# A minibinder for an archaeal lipoate-protein ligase

We begin with a helical minibinder of 92 residues, which lays a long loop along its target, an archaeal lipoate-protein ligase or one domain of it.

The target: MTRSGSVKVPDGKLVEVTLTGDERIESARVTGDFFLEPPEARAELEAALEGKPLDVDREALVEAIEAVDAQFIGFDADHLAEATMEAIA

The starting design: MSKKEFIKFAKAIMDRVMDFKREKVRKELGLSPGDPLPMMSITLKDILELMEEEKDDPEMAEYLKIFKKLYKKKGPKFLSELIKAYVEYLNQ

The predicted pose of the binder on its target:
Amino acid sequence: MTRSGSVKVPDGKLVEVTLTGDERIESARVTGDFFLEPPEARAELEAALEGKPLDVDREALVEAIEAVDAQFIGFDADHLAEATMEAIA
Amino acid sequence: MSKKEFIKFAKAIMDRVMDFKREKVRKELGLSPGDPLPMMSITLKDILELMEEEKDDPEMAEYLKIFKKLYKKKGPKFLSELIKAYVEYLNQ
């Protein structure tokens, strides 16, 4: 089952999350007009979301996302967590 | 170069190379201007391609020439330093 959520950042752009899973996040894809450095951190970011139960709370998502060793350019962990929470809802 | 000067330098390059990368990826994937883009990264190759595109803009060409000189001296960590300065600017 595919789920999606999005959050508008202050400059009007969207952070979008598309995910699958019934009991837990099986796969996640992040889209938007944004950049991540270094490029290797993309897999770590997806892994930070994958495996989480669908009843995960927002603070747990923020903590997991912030643990990824990366520069987030144009968005932050709160934006991504909120988009993920919307997708789960 | 002072911290303020470095942040201005980083902003000038990053604004332009990010727009350049967005346009390149949009064309490659056949996307419309409003379509969402995949998560992207900036590489040395992107900046070298921007140098060719911007060779007729004297101010940007000078910034990119300075970038290339410093990258040659400091290596790949200079790109990471540039991006950190840009993120610092965005968080002001």

The binder's loop, around Met39 and Met40, makes backbone hydrogen bonds to target Gly32, Phe34 and Leu36. On either side, helix 1 covers target Phe35, and helix 4 meets target Glu37 and Ile73.

Every structure and binding outcome we discuss comes from prediction, and none from measurement. Each step edits the binder's parent sequence, meaning the best design so far, and is compared with it.

## Step 1: methionine 40 to tryptophan, isoleucine 83 to tyrosine

Met40 hydrogen-bonds through its backbone to target Phe34 and Leu36 and lies against Phe35, while Ile83, in helix 4, touches target Glu37 and Ile73. If the binder takes both edits, its complex is predicted to form far less readily. No reliable pose emerges. Either ring might crowd the interface, and we cannot separate their effects.

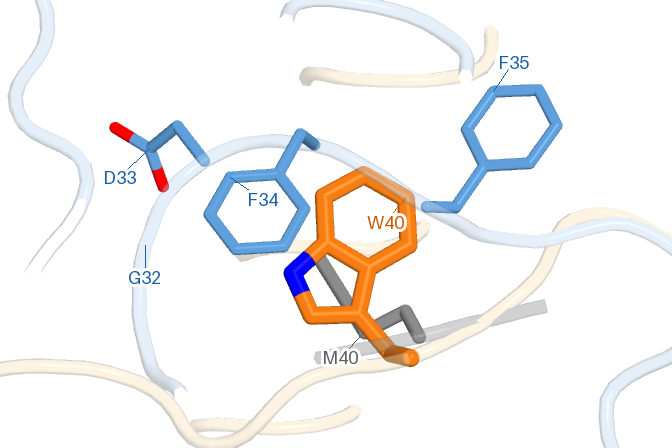
Methionine 40 to tryptophan near target Phe34 and Phe35, with the old side chain gray, the new one orange and target residues blue. Here and below, any dashes link polar atoms that lie close in one sampled model; the text goes by what most predictions agree on, which may be fewer bonds.

## Step 2: isoleucine 7 to methionine

Ile7, in helix 1, has no lasting contact with the target. Modeling suggests that, with methionine here, the binder retains its affinity. Met7 also stays clear of the target, which probably explains the indifference. We keep the parent.

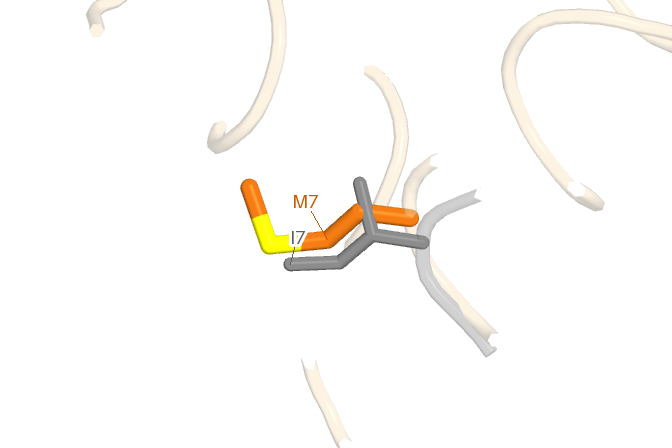
Isoleucine 7 to methionine, with no target residue near enough to draw.

## Step 3: valine 87 to phenylalanine

Val87, in helix 4, only grazes target Gln71, Phe72 and Ile73. The predicted verdict on phenylalanine: a large setback. The binder has no dependable placement, so perhaps that light contact leaves too little room for a ring.

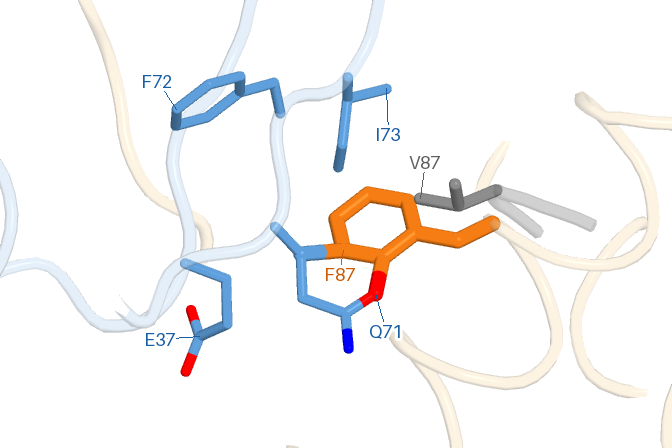
Valine 87 to phenylalanine beside target Gln71, Phe72 and Ile73.

## Step 4: methionine 40 to phenylalanine

We return to Met40, which rests on target Phe35, and change it alone. The phenylalanine variant is thought to be far less able to bind. The model cannot settle on a pose. As with tryptophan, a broad, stiff ring may prevent the close approach that the loop's backbone hydrogen bonds require.

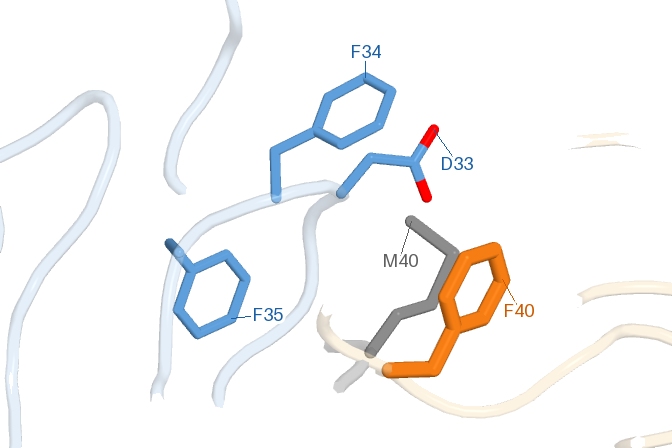
Methionine 40 to phenylalanine near target Asp33, Phe34 and Phe35.

## Step 5: isoleucine 83 to leucine

Ile83 sits against target Glu37 and Ile73. If leucine replaces it, the complex is expected to form less readily. The pose becomes uncertain. These side chains share size and hydrophobicity but branch at different carbons, which suggests that shape matters here.

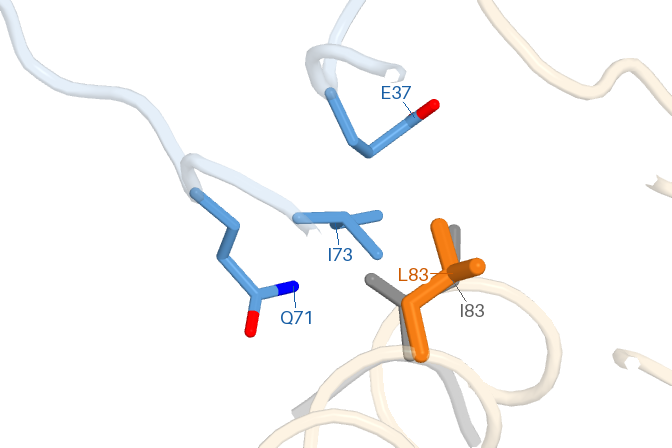
Isoleucine 83 to leucine beside target Glu37, Gln71 and Ile73.

## Step 6: arginine 22 to tyrosine

Arg22 reaches from helix 1 to target Asp33 and Phe35. Modeling suggests that, with tyrosine, the binder loses a great deal of affinity. We get no trustworthy pose. Arginine offers a flexible stalk for the aromatic ring and a positive tip for the acid, a combination tyrosine presumably cannot replace.

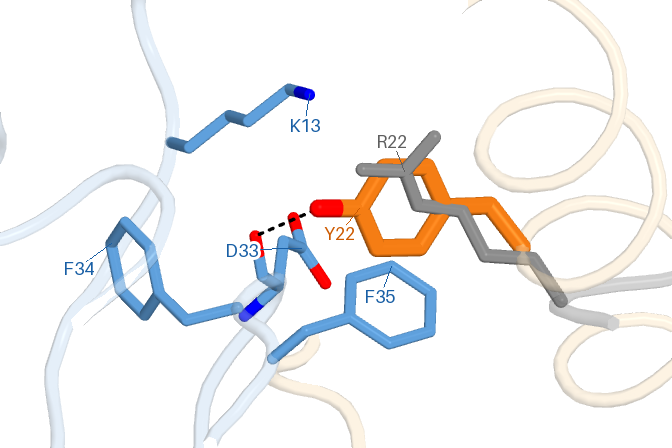
Arginine 22 to tyrosine near target Lys13, Asp33 and Phe35.

## Step 7: methionine 39 to tryptophan

The loop's Met39 nestles among target Val30, Phe34, Phe35, Leu36, Arg42 and Phe75, a largely hydrophobic pocket. In summary, tryptophan is a predicted setback. Trp39 adds a backbone hydrogen bond to target Gly32 but loses Phe35 and Phe75. It may be too bulky to seat fully.

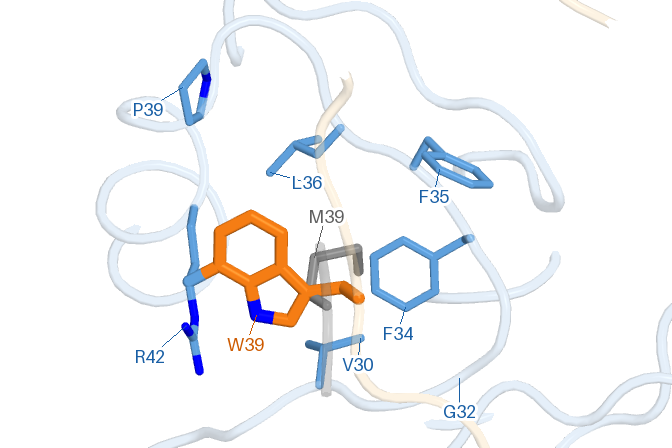
Methionine 39 to tryptophan among target Val30, Phe34, Leu36 and Phe75.

## Step 8: isoleucine 42 to methionine

The binder's Ile42, also in the loop, leans on target Phe35. The methionine variant is thought to be less able to bind. Met42 still touches Phe35, so the contacts do not explain the loss. Possibly a compact, branched side chain holds the loop steadier.

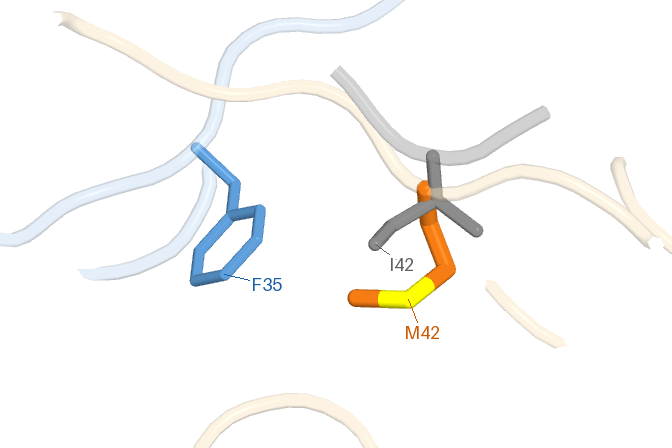
Isoleucine 42 to methionine beside target Phe35.

## Step 9: serine 41 to methionine

Ser41, in the loop, hydrogen-bonds to the backbone of target Leu36 and touches Pro39. If it becomes methionine, the complex is predicted to form about as readily. Met41 keeps the proline contact and drops the hydrogen bond, while small gains and losses appear elsewhere. That bond seems dispensable. The starting design remains the parent.

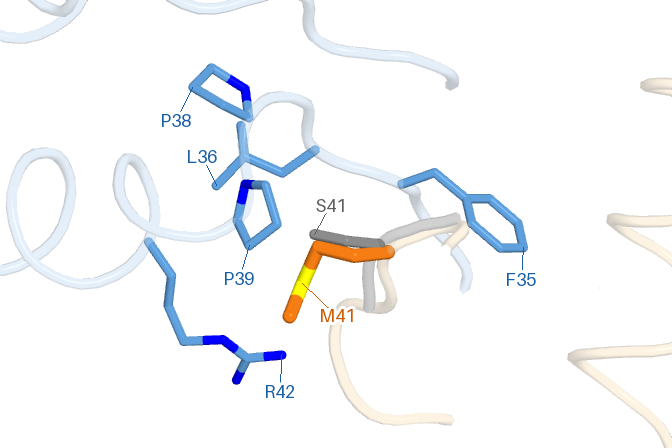
Serine 41 to methionine near target Leu36, Pro38 and Pro39.

## Step 10: methionine 39 to leucine, methionine 40 to proline

Met39 occupies the hydrophobic pocket, and Met40 pairs with the backbone of target Phe34 and Leu36. Modeling suggests that, with both edits, the binder gains affinity, and this becomes the parent sequence.

Leu39 touches target Val30, Leu36, Arg42 and Phe75. Pro40 keeps the Phe35 contact and the Leu36 bond but, lacking an amide hydrogen, loses the bond to Phe34. The binder's Arg26 gains a salt bridge to target Asp33, and its Pro36 meets target Thr31 and Gly32. This step alone cannot assign the credit.

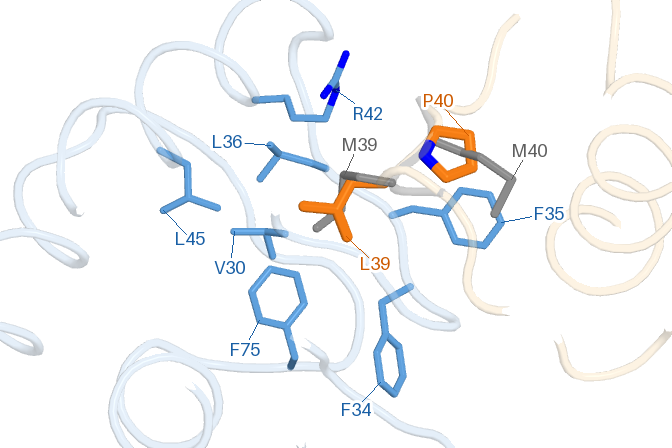
Methionine 39 to leucine and methionine 40 to proline among target Val30, Phe34, Phe35 and Leu36.

## Step 11: arginine 22 to leucine, proline 36 to leucine

Arg22 now touches target Phe35, hydrogen-bonds to the backbone of Asp33 and lies against the similarly charged Lys13. The loop's Pro36 rests on target Thr31 and Gly32. The predicted result for the pair: a setback.

Leu22 touches Asp33 and Phe35 without the hydrogen bond, and the binder's Leu36 extends to target Leu14 and Glu16. Leu39 loses target Arg42. Losing arginine's polar tip or proline's stiffness could outweigh the added contact.

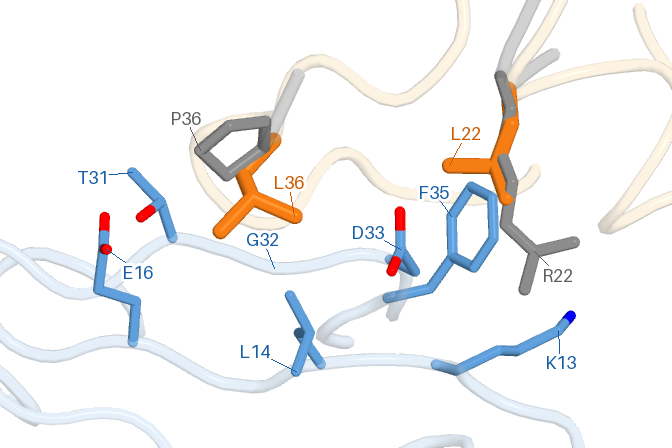
Arginine 22 to leucine and proline 36 to leucine near target Lys13, Thr31, Gly32 and Asp33.

## Step 12: proline 40 to methionine

Pro40 touches target Phe35 and hydrogen-bonds to the Leu36 backbone. The methionine variant is thought to be better able to bind, and we carry it forward.

The backbone bond to target Phe34 returns, a likely reason for the gain, and Arg22 takes over the Asp33 salt bridge from Arg26. This parent differs from the start only by Leu39, so leucine earns credit for the earlier improvement. It probably fits the pocket with less flexibility to give up than methionine.

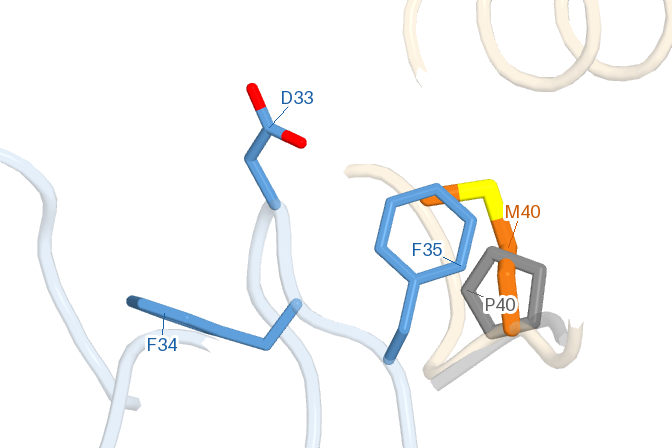
Proline 40 to methionine near target Asp33, Phe34 and Phe35.

## Step 13: leucine 39 to methionine, lysine 84 to arginine

Leu39 sits in the pocket, and Lys84, in helix 4, has a hydrogen bond involving backbone with target Gln71. If the binder takes both edits, the complex is predicted to form far less readily.

Met39 recovers its original contacts, Arg84 only brushes Gln71, and Arg22 trades its Asp33 salt bridge for a hydrogen bond to that residue's backbone. Undoing the helpful leucine probably costs something, and arginine's share is unclear.

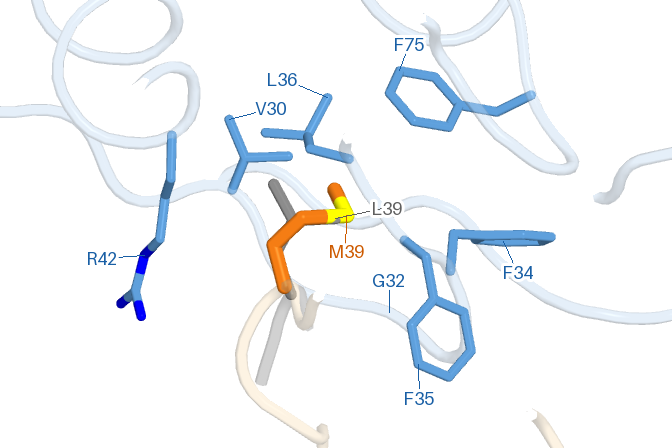
Leucine 39 to methionine among target Val30, Phe34, Leu36 and Phe75.

## Step 14: leucine 37 to tyrosine

The loop's Leu37 pairs with the backbone of target Gly32 and touches Asp33. Modeling suggests that, with tyrosine, the binder gains affinity, so we adopt it as the parent.

Tyr37 has the same partners, while Met40 gains target Asp33 and Leu39 loses Phe35. The contacts offer no clear explanation, though a flat ring with a polar tip may suit this polar turn.

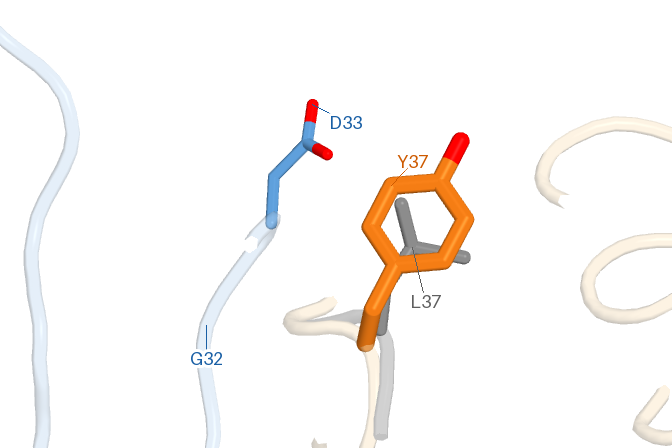
Leucine 37 to tyrosine beside target Gly32 and Asp33.

## Step 15: leucine 39 to tyrosine

Leu39 currently touches target Val30, Phe34, Leu36, Arg42 and Phe75. In summary, tyrosine here is a predicted setback.

Tyr39 hydrogen-bonds to target Glu46 and the Val30 backbone but loses Phe75. Met40 also loses its bond to target Phe34, and helix 4 gives up some contacts. As with tryptophan, the ring seems to fit poorly, and new hydrogen bonds do not compensate.

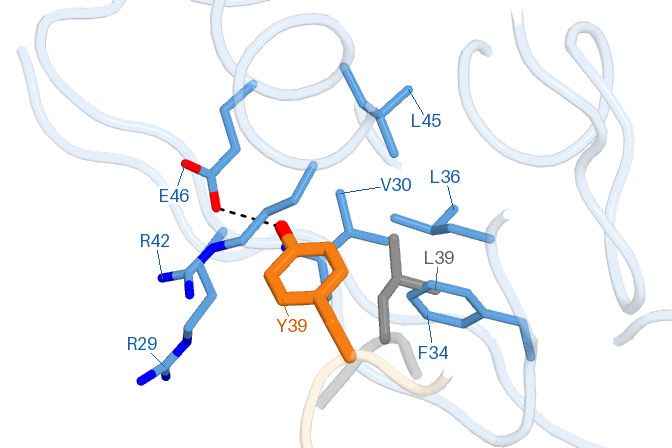
Leucine 39 to tyrosine among target Val30, Phe34, Arg42 and Glu46.

## Step 16: serine 41 to glutamate, glutamate 59 to proline

Ser41 meets the target's Leu36 backbone and Pro39, whereas Glu59, in helix 3, has no steady partner on the target. The double variant is thought to be about as able to bind.

Glu41 touches both of those target residues and forms a salt bridge with Arg42, which Leu39 stops resting against. Pro59 stays off the interface. The bridge may merely replace what is lost, and we keep the parent.

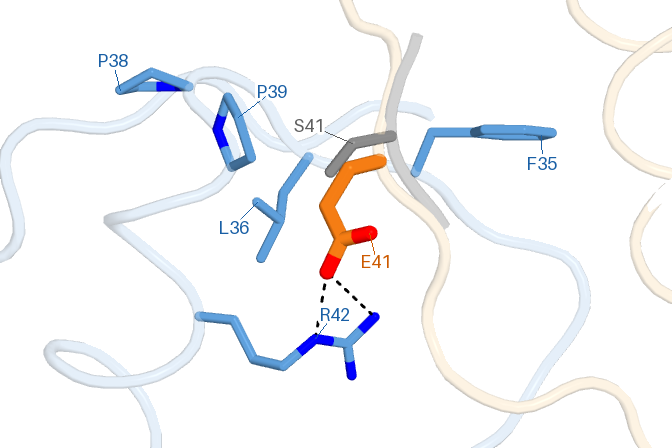
Serine 41 to glutamate near target Leu36, Pro39 and Arg42.

## Step 17: isoleucine 42 to tyrosine

The binder's Ile42 still rests on target Phe35. If it becomes tyrosine, the complex is expected to form far less readily. Tyr42 leaves Phe35 for target Glu37, and the binder's Ser80 loses a hydrogen bond to target Gln71. Together with the methionine result, this suggests a space suited to isoleucine's compact shape.

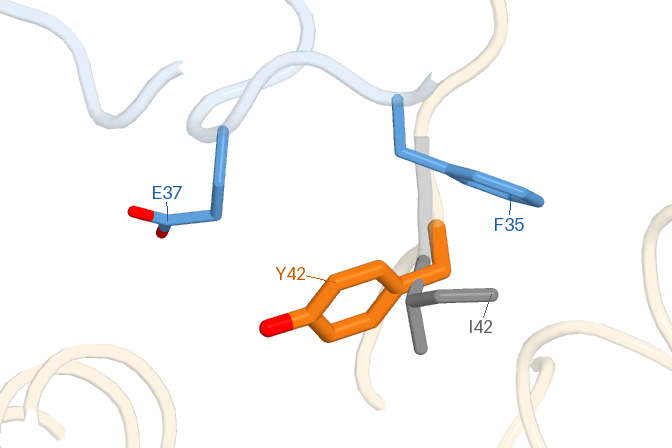
Isoleucine 42 to tyrosine near target Phe35 and Glu37.

## Step 18: tyrosine 37 to phenylalanine, isoleucine 83 to arginine

Tyr37 lies along target Gly32 and Asp33, and Ile83 touches target Glu37, Gln71 and Ile73. Modeling suggests that, with these edits, the binder loses much of its affinity.

Phe37 keeps tyrosine's contacts. Arg83 makes a salt bridge with Glu37 but abandons Gln71 and Ile73, and Ser80 loses its Gln71 bond. Lost packing at position 83 is the likelier cause, although the missing hydroxyl at 37 could contribute.

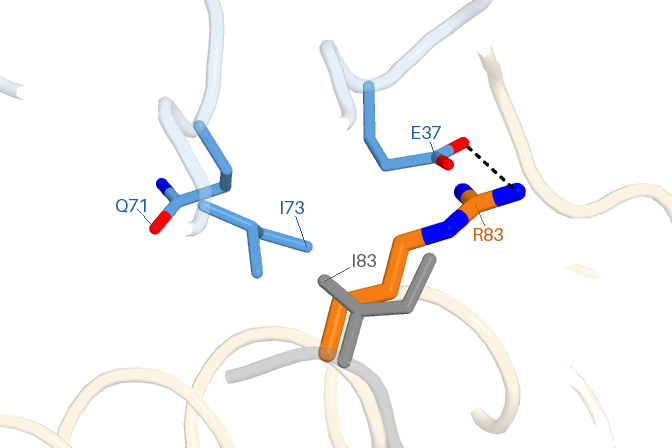
Isoleucine 83 to arginine beside target Glu37, Gln71 and Ile73.

## Step 19: serine 41 to threonine

Ser41 has its hydrogen bond to the target's Leu36 backbone and its contact with Pro39. The predicted verdict on threonine: a neutral change. Thr41 keeps only the proline contact, again suggesting that the bond is optional. The parent stands.

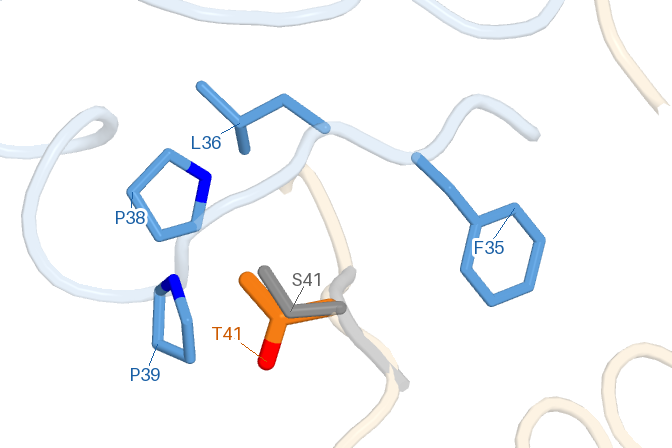
Serine 41 to threonine near target Leu36, Pro38 and Pro39.

## What this target wants

The best design comes from step 14 and carries methionine 39 to leucine and leucine 37 to tyrosine. It is predicted to bind far better than the start, with a confidently modeled interface.

Its sequence: MSKKEFIKFAKAIMDRVMDFKREKVRKELGLSPGDPYPLMSITLKDILELMEEEKDDPEMAEYLKIFKKLYKKKGPKFLSELIKAYVEYLNQ

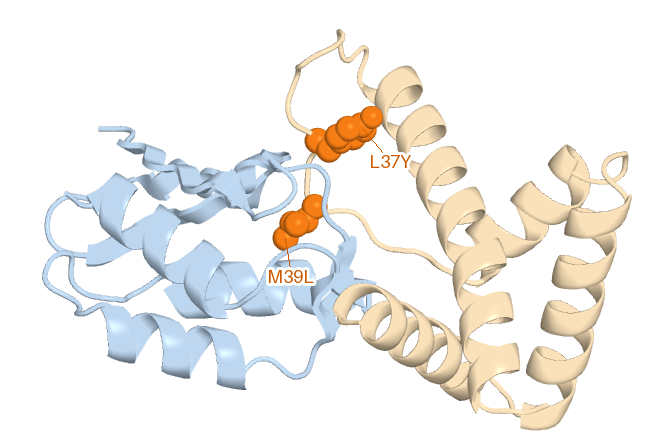
The whole final complex, with the target pale blue, the binder pale orange and side chains that differ from the start as orange spheres.

The predictions favor a binder loop that pairs with the backbone of target Gly32, Phe34 and Leu36. Along that loop, they prefer tyrosine at 37, a medium-sized aliphatic leucine at 39 for the pocket lined by target Val30, Leu36 and Phe75, and flexible methionine, with its amide hydrogen, at 40. Position 41 tolerates varied side chains.

Target Phe35 is best covered by the binder's compact Ile42 and by Arg22, which also pairs with target Asp33. Helix 4 does best with branched, hydrophobic Ile83 against target Ile73 and small Val87 nearby. The binder's Met18, Lys21, Ser80 and Tyr86 also support the interface, but no alternatives are tested.

The predictions argue against aromatic rings at binder positions 22, 39, 40, 42 and 87, and against trading a snug fit for an extra hydrogen bond or salt bridge.